# Editing an antibody Fv against a DUF4440 domain-containing protein

The target was a DUF4440 domain-containing protein from a Rhodospirillaceae bacterium.

Target sequence: MSERDAVLFCNDAFYAAFAGRDVDAMESLWAKVDDVSVIHPGWEPLFGRDAVIESWVGILSNENSPAIECRAARAVVRGESATVVCFEEIEGNFLVATNLFVKQDGAWRMTHHQAAPTSGRPSPEDQDQPPSIN

Starting Fv, numbered sequentially along each chain: VH: EVKLVESGGGLVAPGGSLKLSCAASGFTFKRSAMSWVRQTPEKRLEWVAYISHGGYLIYYPDTVKGRFTISRDNAKNTLYLQMSSLKSEDTAIYYCIRQDFDKSYWGQGTTLTVSS VL: DVLMTQTPLSLPVSLGDQASISCRSSQTLFPFYGMLLLEWYLQKPGQSPKLLIYRASNRFSGVPDRFSGSGSGTDFTLKISRVEAEDLGVYYCFQHTQFPATFGGGTKLEIK

Backbone model:
Amino acid sequence: MSERDAVLFCNDAFYAAFAGRDVDAMESLWAKVDDVSVIHPGWEPLFGRDAVIESWVGILSNENSPAIECRAARAVVRGESATVVCFEEIEGNFLVATNLFVKQDGAWRMTHHQAAPTSGRPSPEDQDQPPSIN
Amino acid sequence: EVKLVESGGGLVAPGGSLKLSCAASGFTFKRSAMSWVRQTPEKRLEWVAYISHGGYLIYYPDTVKGRFTISRDNAKNTLYLQMSSLKSEDTAIYYCIRQDFDKSYWGQGTTLTVSS
Amino acid sequence: DVLMTQTPLSLPVSLGDQASISCRSSQTLFPFYGMLLLEWYLQKPGQSPKLLIYRASNRFSGVPDRFSGSGSGTDFTLKISRVEAEDLGVYYCFQHTQFPATFGGGTKLEIK
Repeated sequence: MSERDAVLFCNDAFYAAFAGRDVDAMESLWAKVDDVSVIHPGWEPLFGRDAVIESWVGILSNENSPAIECRAARAVVRGESATVVCFEEIEGNFLVATNLFVKQDGAWRMTHHQAAPTSGRPSPEDQDQPPSIN
Repeated sequence: EVKLVESGGGLVAPGGSLKLSCAASGFTFKRSAMSWVRQTPEKRLEWVAYISHGGYLIYYPDTVKGRFTISRDNAKNTLYLQMSSLKSEDTAIYYCIRQDFDKSYWGQGTTLTVSS
Repeated sequence: DVLMTQTPLSLPVSLGDQASISCRSSQTLFPFYGMLLLEWYLQKPGQSPKLLIYRASNRFSGVPDRFSGSGSGTDFTLKISRVEAEDLGVYYCFQHTQFPATFGGGTKLEIK
């Protein structure tokens, strides 16, 4: 498994934890360091592992959390750091996300999540194809 | 059934201080974000404080920032609002709110009057 | 800050009429992880505000189906298909997609 594939697997696990309302899985996906952060749409940035995990506990404890599907994910690996950019589909609407990872004890762990509104959307063909290398 | 009961309102001189309390029941308080919202005599509704379930995330609007402090005691299922440097503009009914991402639950309110 | 502007300020109706109340935001309200956090409240005299509609279009438990909410972006609407006497009072919209969370100025529904 390439490092790019390992990062994309971790990125998929993040969206699976979100969709499943799996607080324990979400907490395990985030790096065990204090220099993590998250930017939720419309909120100020959150810094520190306690604040980040607390925000996910609140969001995932909502019984009406909609399913989020990650679409057209592209990973770039630079040593022991990685960036994934993807679309997030929610009931036919899209956000764009940036997810940052570091390799920690041989496993990729999330250090940053940011989602923002977009007018763009992936094409159906882009969702089933490997990322373009340009 | 979600139940929120505010207390601690009263009459205070300008520049004074007062602490409001809200007793919560009928839900898992330690897993819920909470807010305070006030309604002025002109019937305008204003959000004045938010606290996350663990207390790591706290927000205020500029109108009260530095004067109001929201806090919670998860062992006692109680939300607090400490108010200081009170102004006549702070006169309002203050509501305790369980503010979930998809719903909001309101108490019955407690009245603060700031008058000389 | 997101300004929420309600129109009309006062809406006189006859019982049985359809009523429509508008709420417009100064900025686009984007869904928070698929949840458009826009609510409608009714406040009757001497009572606290009561939730009618959450997530722009979902009726709260016990709210009659004559109430409906709709809208996205900057334009949101509450409709009452047949006004009853128990529907009279002041209606507020509320957004909490962005801090600071903000309310509309209110719309009084009253008998003409």

All structures and binding outcomes here were computed, and none was checked by experiment.

## 1. VH Gly54Lys

VH Gly54, in CDR-H2, hydrogen-bonded through its backbone to the target's helical Glu54. Replacing it with lysine was predicted to improve binding, and this variant became the running best. Lysine kept the bond and also rested against the glutamate. The added contact and opposite charge may have helped, although no salt bridge appeared.

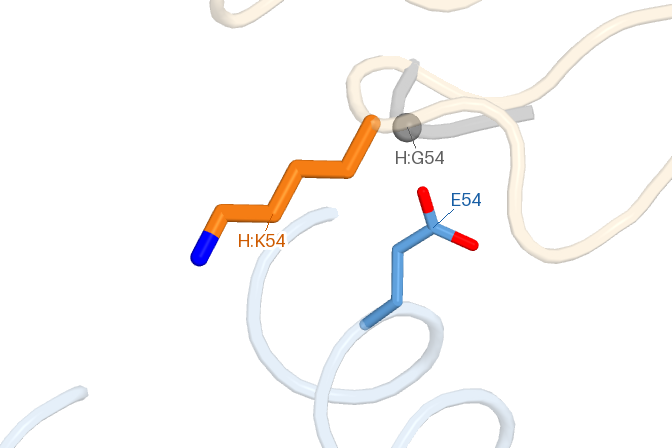
VH Gly54Lys beside target Glu54, with the old side chain gray, the new one orange and target residues blue. Each close-up shows one of several predicted models, with close polar atoms joined by dashes; the discussion ignores those that don't recur across predictions.

## 2. VL Phe99Tyr

VL Phe99, in CDR-L3, made a backbone-to-backbone hydrogen bond with target Gly42 and leaned on target Trp43. Tyrosine was predicted to impair binding severely and was discarded. The complex could not be modelled reliably. Since tyrosine adds only a hydroxyl, the site may have lacked room or a partner for that group.

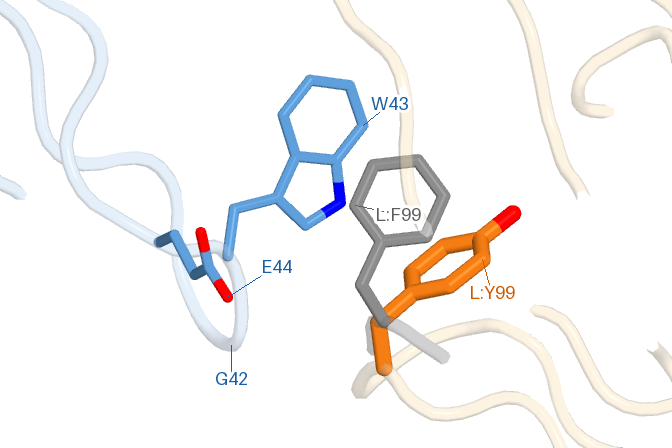
VL Phe99Tyr with target Gly42, Trp43 and Glu44.

## 3. VH Leu57Lys

VH Leu57, in CDR-H2, lay against the target's Leu46 and Ala51. The change to lysine was predicted to be very harmful, so leucine stayed. No dependable binding geometry emerged. A charged side chain was probably a poor match for these nonpolar neighbors.

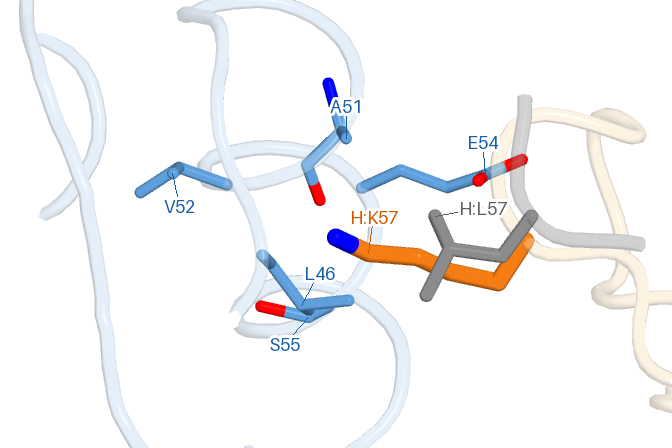
VH Leu57Lys laid onto the earlier design's pose, with target Leu46, Ala51, Val52, Glu54 and Ser55.

## 4. VH Leu57Ile

The same leucine, touching target Leu46 and Ala51, was next exchanged for its isomer. This edit was predicted to be helpful and joined VH Lys54 in the running best. Isoleucine held both contacts and also reached target Ser55. Branching closer to the backbone may have fitted the patch better while keeping it nonpolar.

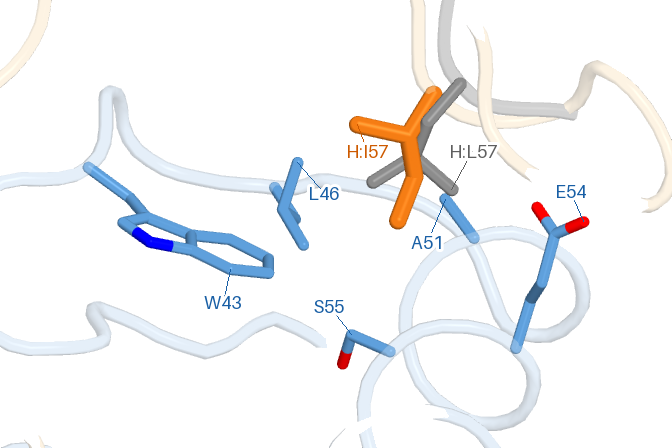
VH Leu57Ile with target Trp43, Leu46, Ala51, Glu54 and Ser55.

## 5. VL Tyr33Val + VL Phe99Val

VL Tyr33, in CDR-L1, nestled among the target's Phe18, His40, Pro41, Trp56, Ile59 and Ile68, hydrogen-bonding to His40 and His113. VL Phe99 met target Gly42 and Trp43. The two valines were predicted to impair binding greatly, and neither was kept.

VL Val99 preserved its predecessor's contacts, but VL Val33 reached only target Phe18 and Ile59, and VH Phe101 left target Asn62. An underfilled pocket around VL position 33 was a plausible cause, though the edits were not separated.

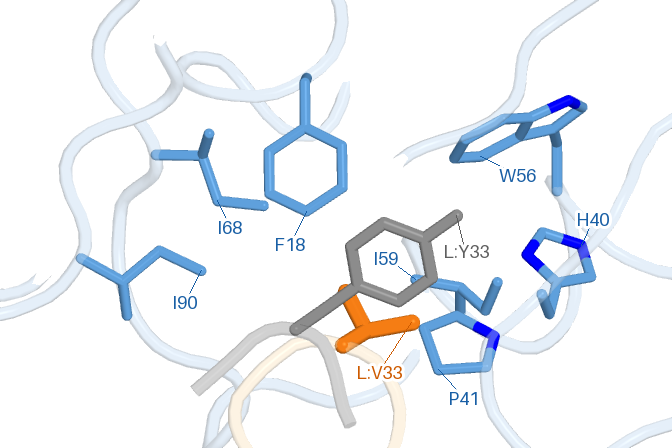
VL Tyr33Val with target Phe18, His40, Pro41, Trp56, Ile59 and Ile68.

## 6. VH His53Phe

VH His53, in CDR-H2, sat against Glu54 and Val57 on the target helix. Phenylalanine was predicted to be harmless but offered no advantage, and the running best kept histidine. The new ring touched the same residues, while its backbone gained a hydrogen bond to target Glu54. Either flat ring apparently suited this surface.

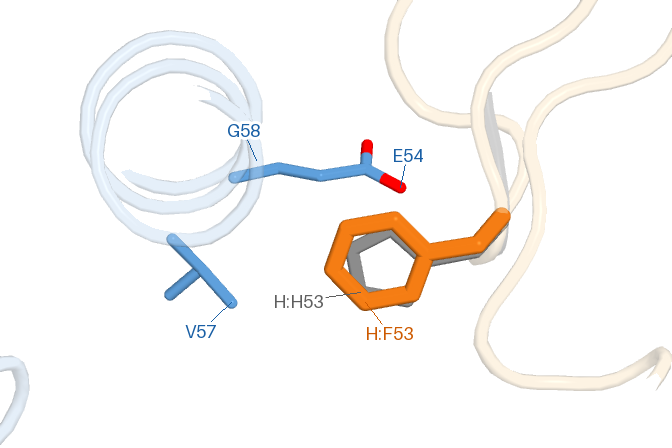
VH His53Phe with target Glu54, Val57 and Gly58.

## 7. VL Tyr33Phe + VL Phe99Gly

These edits removed the hydroxyl from VL Tyr33, which bonded to target His40 and His113, and the ring from VL Phe99, which touched target Trp43. Together they were predicted to leave binding about the same and were not adopted.

VL Phe33 lost the hydrogen bonds but retained target Phe18, His40, Trp56, Ile59 and Ile68 as neighbors. VL Gly99 still bonded to the backbone of target Gly42. The pocket seemed to need the ring more than the hydroxyl, although new hydrogen bonds from VH His53 to target Glu54 and VL Thr97 to target Trp43 may have compensated.

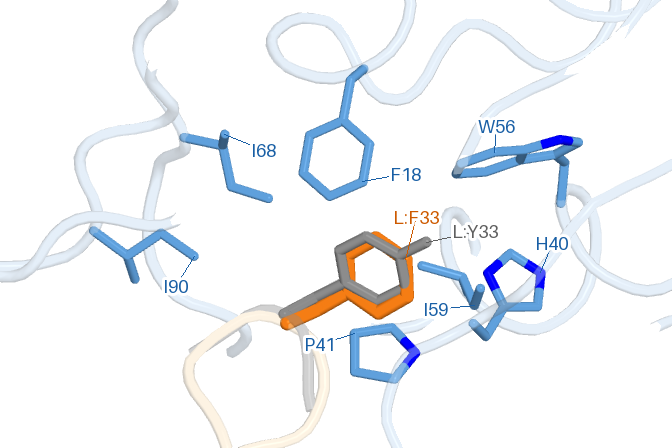
VL Tyr33Phe with target Phe18, His40, Pro41, Trp56, Ile59 and Ile68.

## 8. VH Tyr59Lys + VL Tyr33Leu

VH Tyr59, in CDR-H2, touched target Glu44 and hydrogen-bonded to its backbone, while VL Tyr33 occupied the pocket by target His40. Replacing both was predicted to be highly harmful, and the tyrosines stayed.

VH Lys59 formed a salt bridge with target Glu44, but VL Leu33, like valine, touched only target Phe18 and Ile59. VL Phe99 also lost its bond to target Gly42. The salt bridge probably could not offset these losses, though neither edit could be blamed alone.

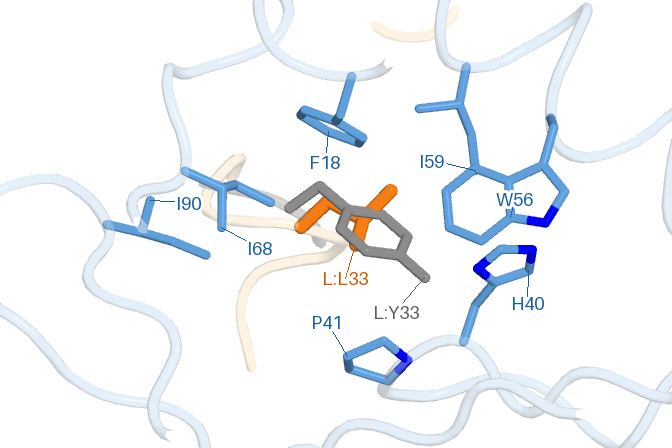
VL Tyr33Leu with target Phe18, His40, Pro41, Trp56, Ile59 and Ile68.

## 9. VH Tyr56Leu + VH Asp102Val

VH Tyr56, in CDR-H2, covered target Asp50, Ala51 and Glu54, with a backbone hydrogen bond to the last. VH Asp102, in CDR-H3, hydrogen-bonded to target Asn64. The pair was predicted to impair binding and was dropped.

VH Leu56 kept the tyrosine's contacts, although VH Ile57 slipped off target Ala51. VH Val102 touched target Asn62 and Asn64 without a hydrogen bond. A nonpolar group may have suited this polar loop poorly, but the smaller side chain at VH position 56 could also have contributed.

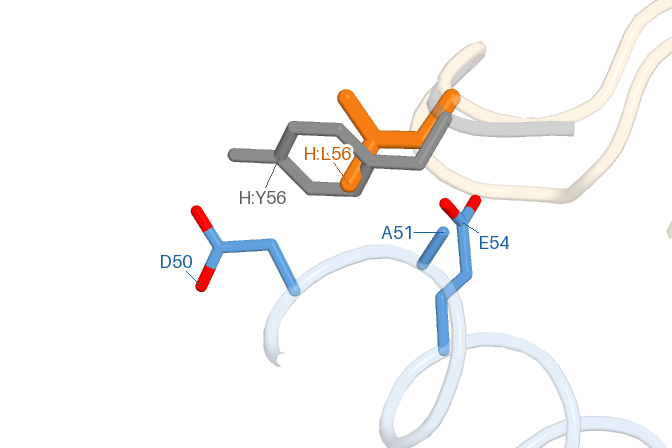
VH Tyr56Leu with target Asp50, Ala51 and Glu54.

## 10. VH Lys54Gly + VL His96Arg

VH Lys54 bonded through its backbone to target Glu54, and VL His96, in CDR-L3, had no consistent contact with the target. Restoring the glycine and introducing arginine was predicted to improve binding, so both edits entered the running best.

VH Gly54 kept the backbone bond, and VL Arg96 only grazed target Trp43. Elsewhere, VL Thr97 gained a backbone hydrogen bond to target Trp43, VL Tyr33 traded target Trp56 for Leu95, and VH Gly55 lost its bond to target Glu54. A subtle repositioning of the loops may have produced the gain, but neither edit was isolated on this background.

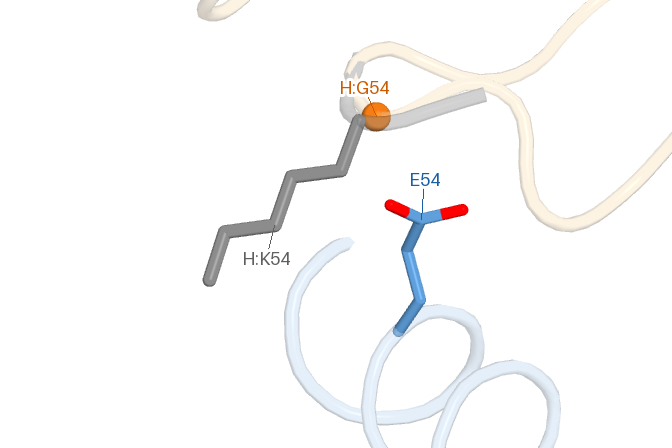
VH Lys54Gly beside target Glu54.

## 11. VH Gly54Asn

The restored VH Gly54 met target Glu54 through its backbone alone. Asparagine was predicted to impair binding sharply and was rejected. The variant had no trustworthy bound structure. Size alone was an unlikely cause, since lysine had been accommodated earlier, and the contacts left the result unexplained.

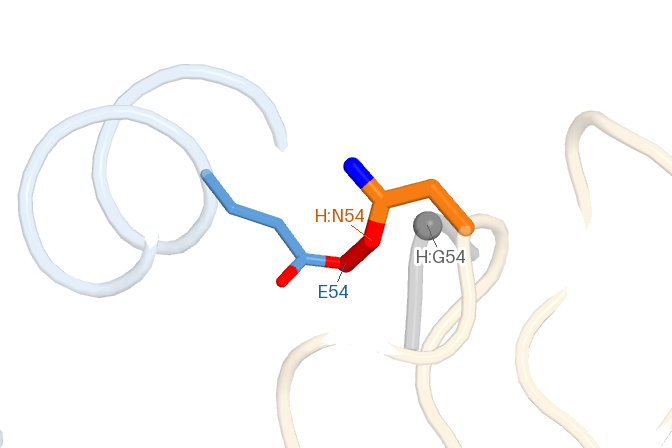
VH Gly54Asn beside target Glu54.

## 12. VL Gln98Gly

VL Gln98, in CDR-L3, brushed target Gly42 and Trp43. Removing its side chain was predicted to be very harmful, and glutamine remained.

Glycine still skimmed target Gly42, but VL Thr97 lost its bond to target Trp43, and VH Tyr59 shifted from that residue to target Glu44. A salt bridge between framework residue VH Lys65 and target Glu44 also disappeared. Glycine may have loosened a loop that positioned these contacts.

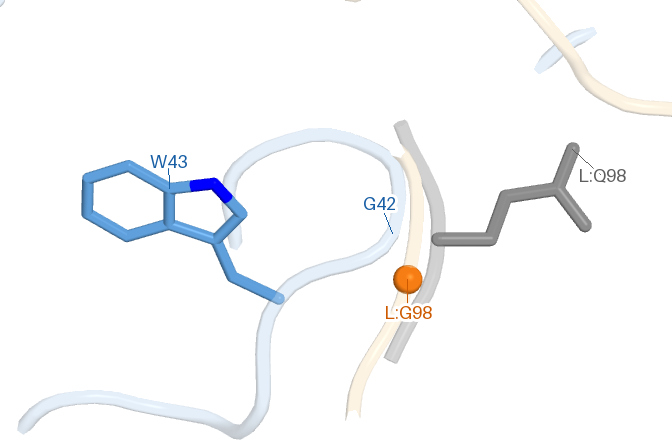
VL Gln98Gly with target Gly42 and Trp43.

## 13. VL Phe32Leu

VL Phe32, in CDR-L1, fitted against target His40, Pro41, Trp43 and Ile59. Leucine was predicted to be harmful and was not carried forward. It retained only target Trp43 and Ile59, and both the VH Lys65 salt bridge and the VH Asp102 hydrogen bond vanished. A broad, flat ring probably spanned this site better than a branched chain.

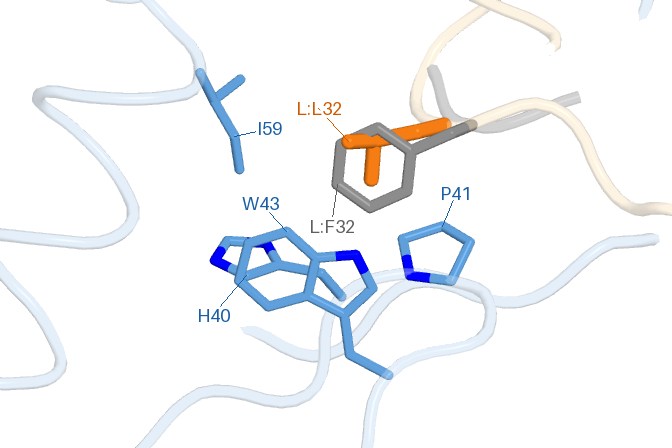
VL Phe32Leu with target His40, Pro41, Trp43 and Ile59.

## 14. VL Phe99Gly

VL Phe99 now touched target Trp43 and Glu44, besides bonding to target Gly42. On its own, the change to glycine was predicted to be harmless, with no gain to alter the running best. Only the backbone bond remained, suggesting that the ring contributed little. Tyrosine's earlier effect therefore more likely reflected an unwelcome addition than the loss of a needed side chain.

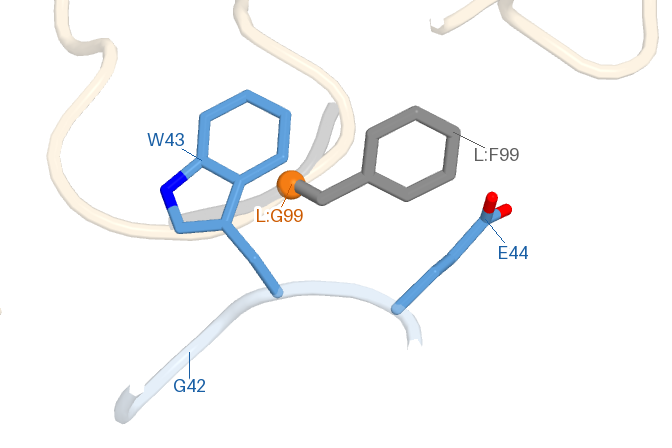
VL Phe99Gly with target Gly42, Trp43 and Glu44.

## 15. VH Gly54Asp + VL Tyr33Met

VH Gly54 bonded to target Glu54. VL Tyr33 touched target Phe18, His40, Pro41, Ile59, Leu95 and Ala115, and still bonded to His40 and His113. This combination was predicted to impair binding heavily and was set aside. No convincing complex was obtained. Aspartate placed a negative charge near the target's glutamate, and methionine removed the pocket's aromatic ring, so either or both could have been responsible.

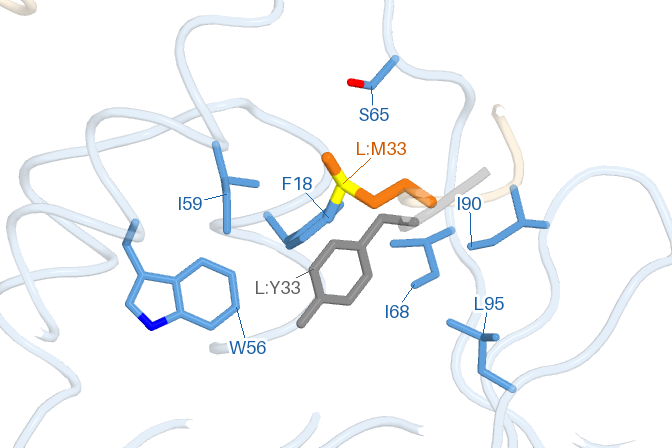
VL Tyr33Met with target Phe18, Trp56, Ile59, Ser65, Ile68, Ile90 and Leu95.

## 16. VL Phe32Tyr

This edit added a hydroxyl to the VL Phe32 ring, which lay among target His40, Pro41, Trp43 and Ile59. It was predicted to be strongly harmful, so phenylalanine stayed. Tyrosine touched only target Pro41, suggesting that the polar tip displaced the ring. Together with the leucine variant, this pointed to a snug site suited to a nonpolar aromatic group.

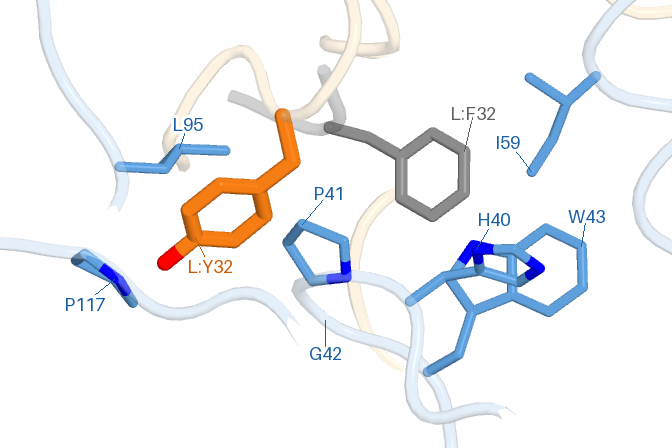
VL Phe32Tyr with target His40, Pro41, Gly42, Trp43 and Ile59.

## 17. VH Ile57Leu

VH Ile57 contacted target Leu46, Ala51, Glu54 and Ser55. Returning to leucine was predicted to impair binding drastically, and isoleucine was retained. The variant could not be placed reliably on the target. This agreed with the earlier preference for isoleucine's shape, but leucine had been workable in the starting design, so the size of the penalty probably depended on the rest of the sequence.

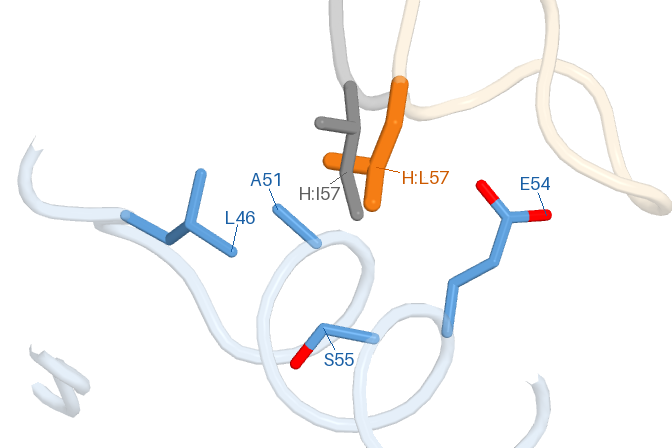
VH Ile57Leu with target Leu46, Ala51, Glu54 and Ser55.

## The overall best design

The best design came from variant 10. It differed from the start by VH Leu57Ile + VL His96Arg and was predicted to bind far better, with a confidently modelled interface.

Final sequence: VH: EVKLVESGGGLVAPGGSLKLSCAASGFTFKRSAMSWVRQTPEKRLEWVAYISHGGYIIYYPDTVKGRFTISRDNAKNTLYLQMSSLKSEDTAIYYCIRQDFDKSYWGQGTTLTVSS VL: DVLMTQTPLSLPVSLGDQASISCRSSQTLFPFYGMLLLEWYLQKPGQSPKLLIYRASNRFSGVPDRFSGSGSGTDFTLKISRVEAEDLGVYYCFQRTQFPATFGGGTKLEIK

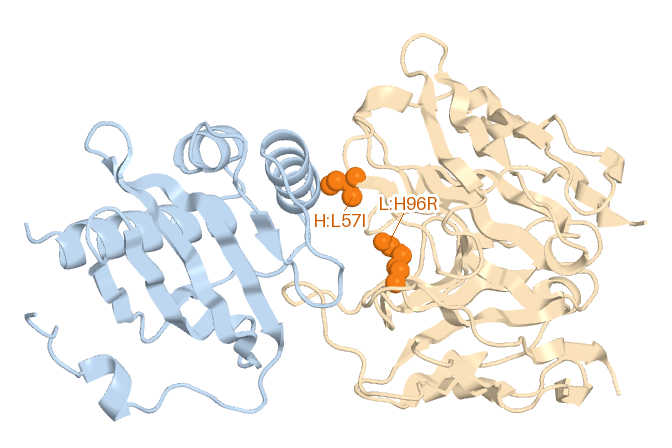
The final complex, with the target pale blue, the binder pale orange and side chains that differ from the start as orange spheres.

## What this target wants from a binder

The predictions favored neighboring aromatic rings in CDR-L1. VL position 32 preferred phenylalanine against target His40, Pro41, Trp43 and Ile59, where leucine and especially tyrosine were poor substitutes. VL position 33 appeared to need tyrosine or phenylalanine near target Phe18 and His40. Every variant with a nonaromatic residue there fared much worse, though each carried another edit.

In CDR-H2, the predictions favored backbone hydrogen bonds to target Glu54 and isoleucine, over leucine or lysine, at VH position 57. VH position 53 accepted histidine or phenylalanine. Glycine and lysine both worked at VH position 54, whereas asparagine, and possibly aspartate, were residues to avoid.

Along target Gly42 to Glu44, the best model used backbone bonds from VL Thr97 and VL Phe99, plus the VH Lys65 salt bridge. VL position 99 tolerated glycine but not tyrosine, while VL Gln98 was best kept despite its faint contact. VL Arg96, VH Tyr56, VH Tyr59 and VH Asp102, the last bonding to target Asn64, also belonged to the favored design, although their individual contributions were never isolated.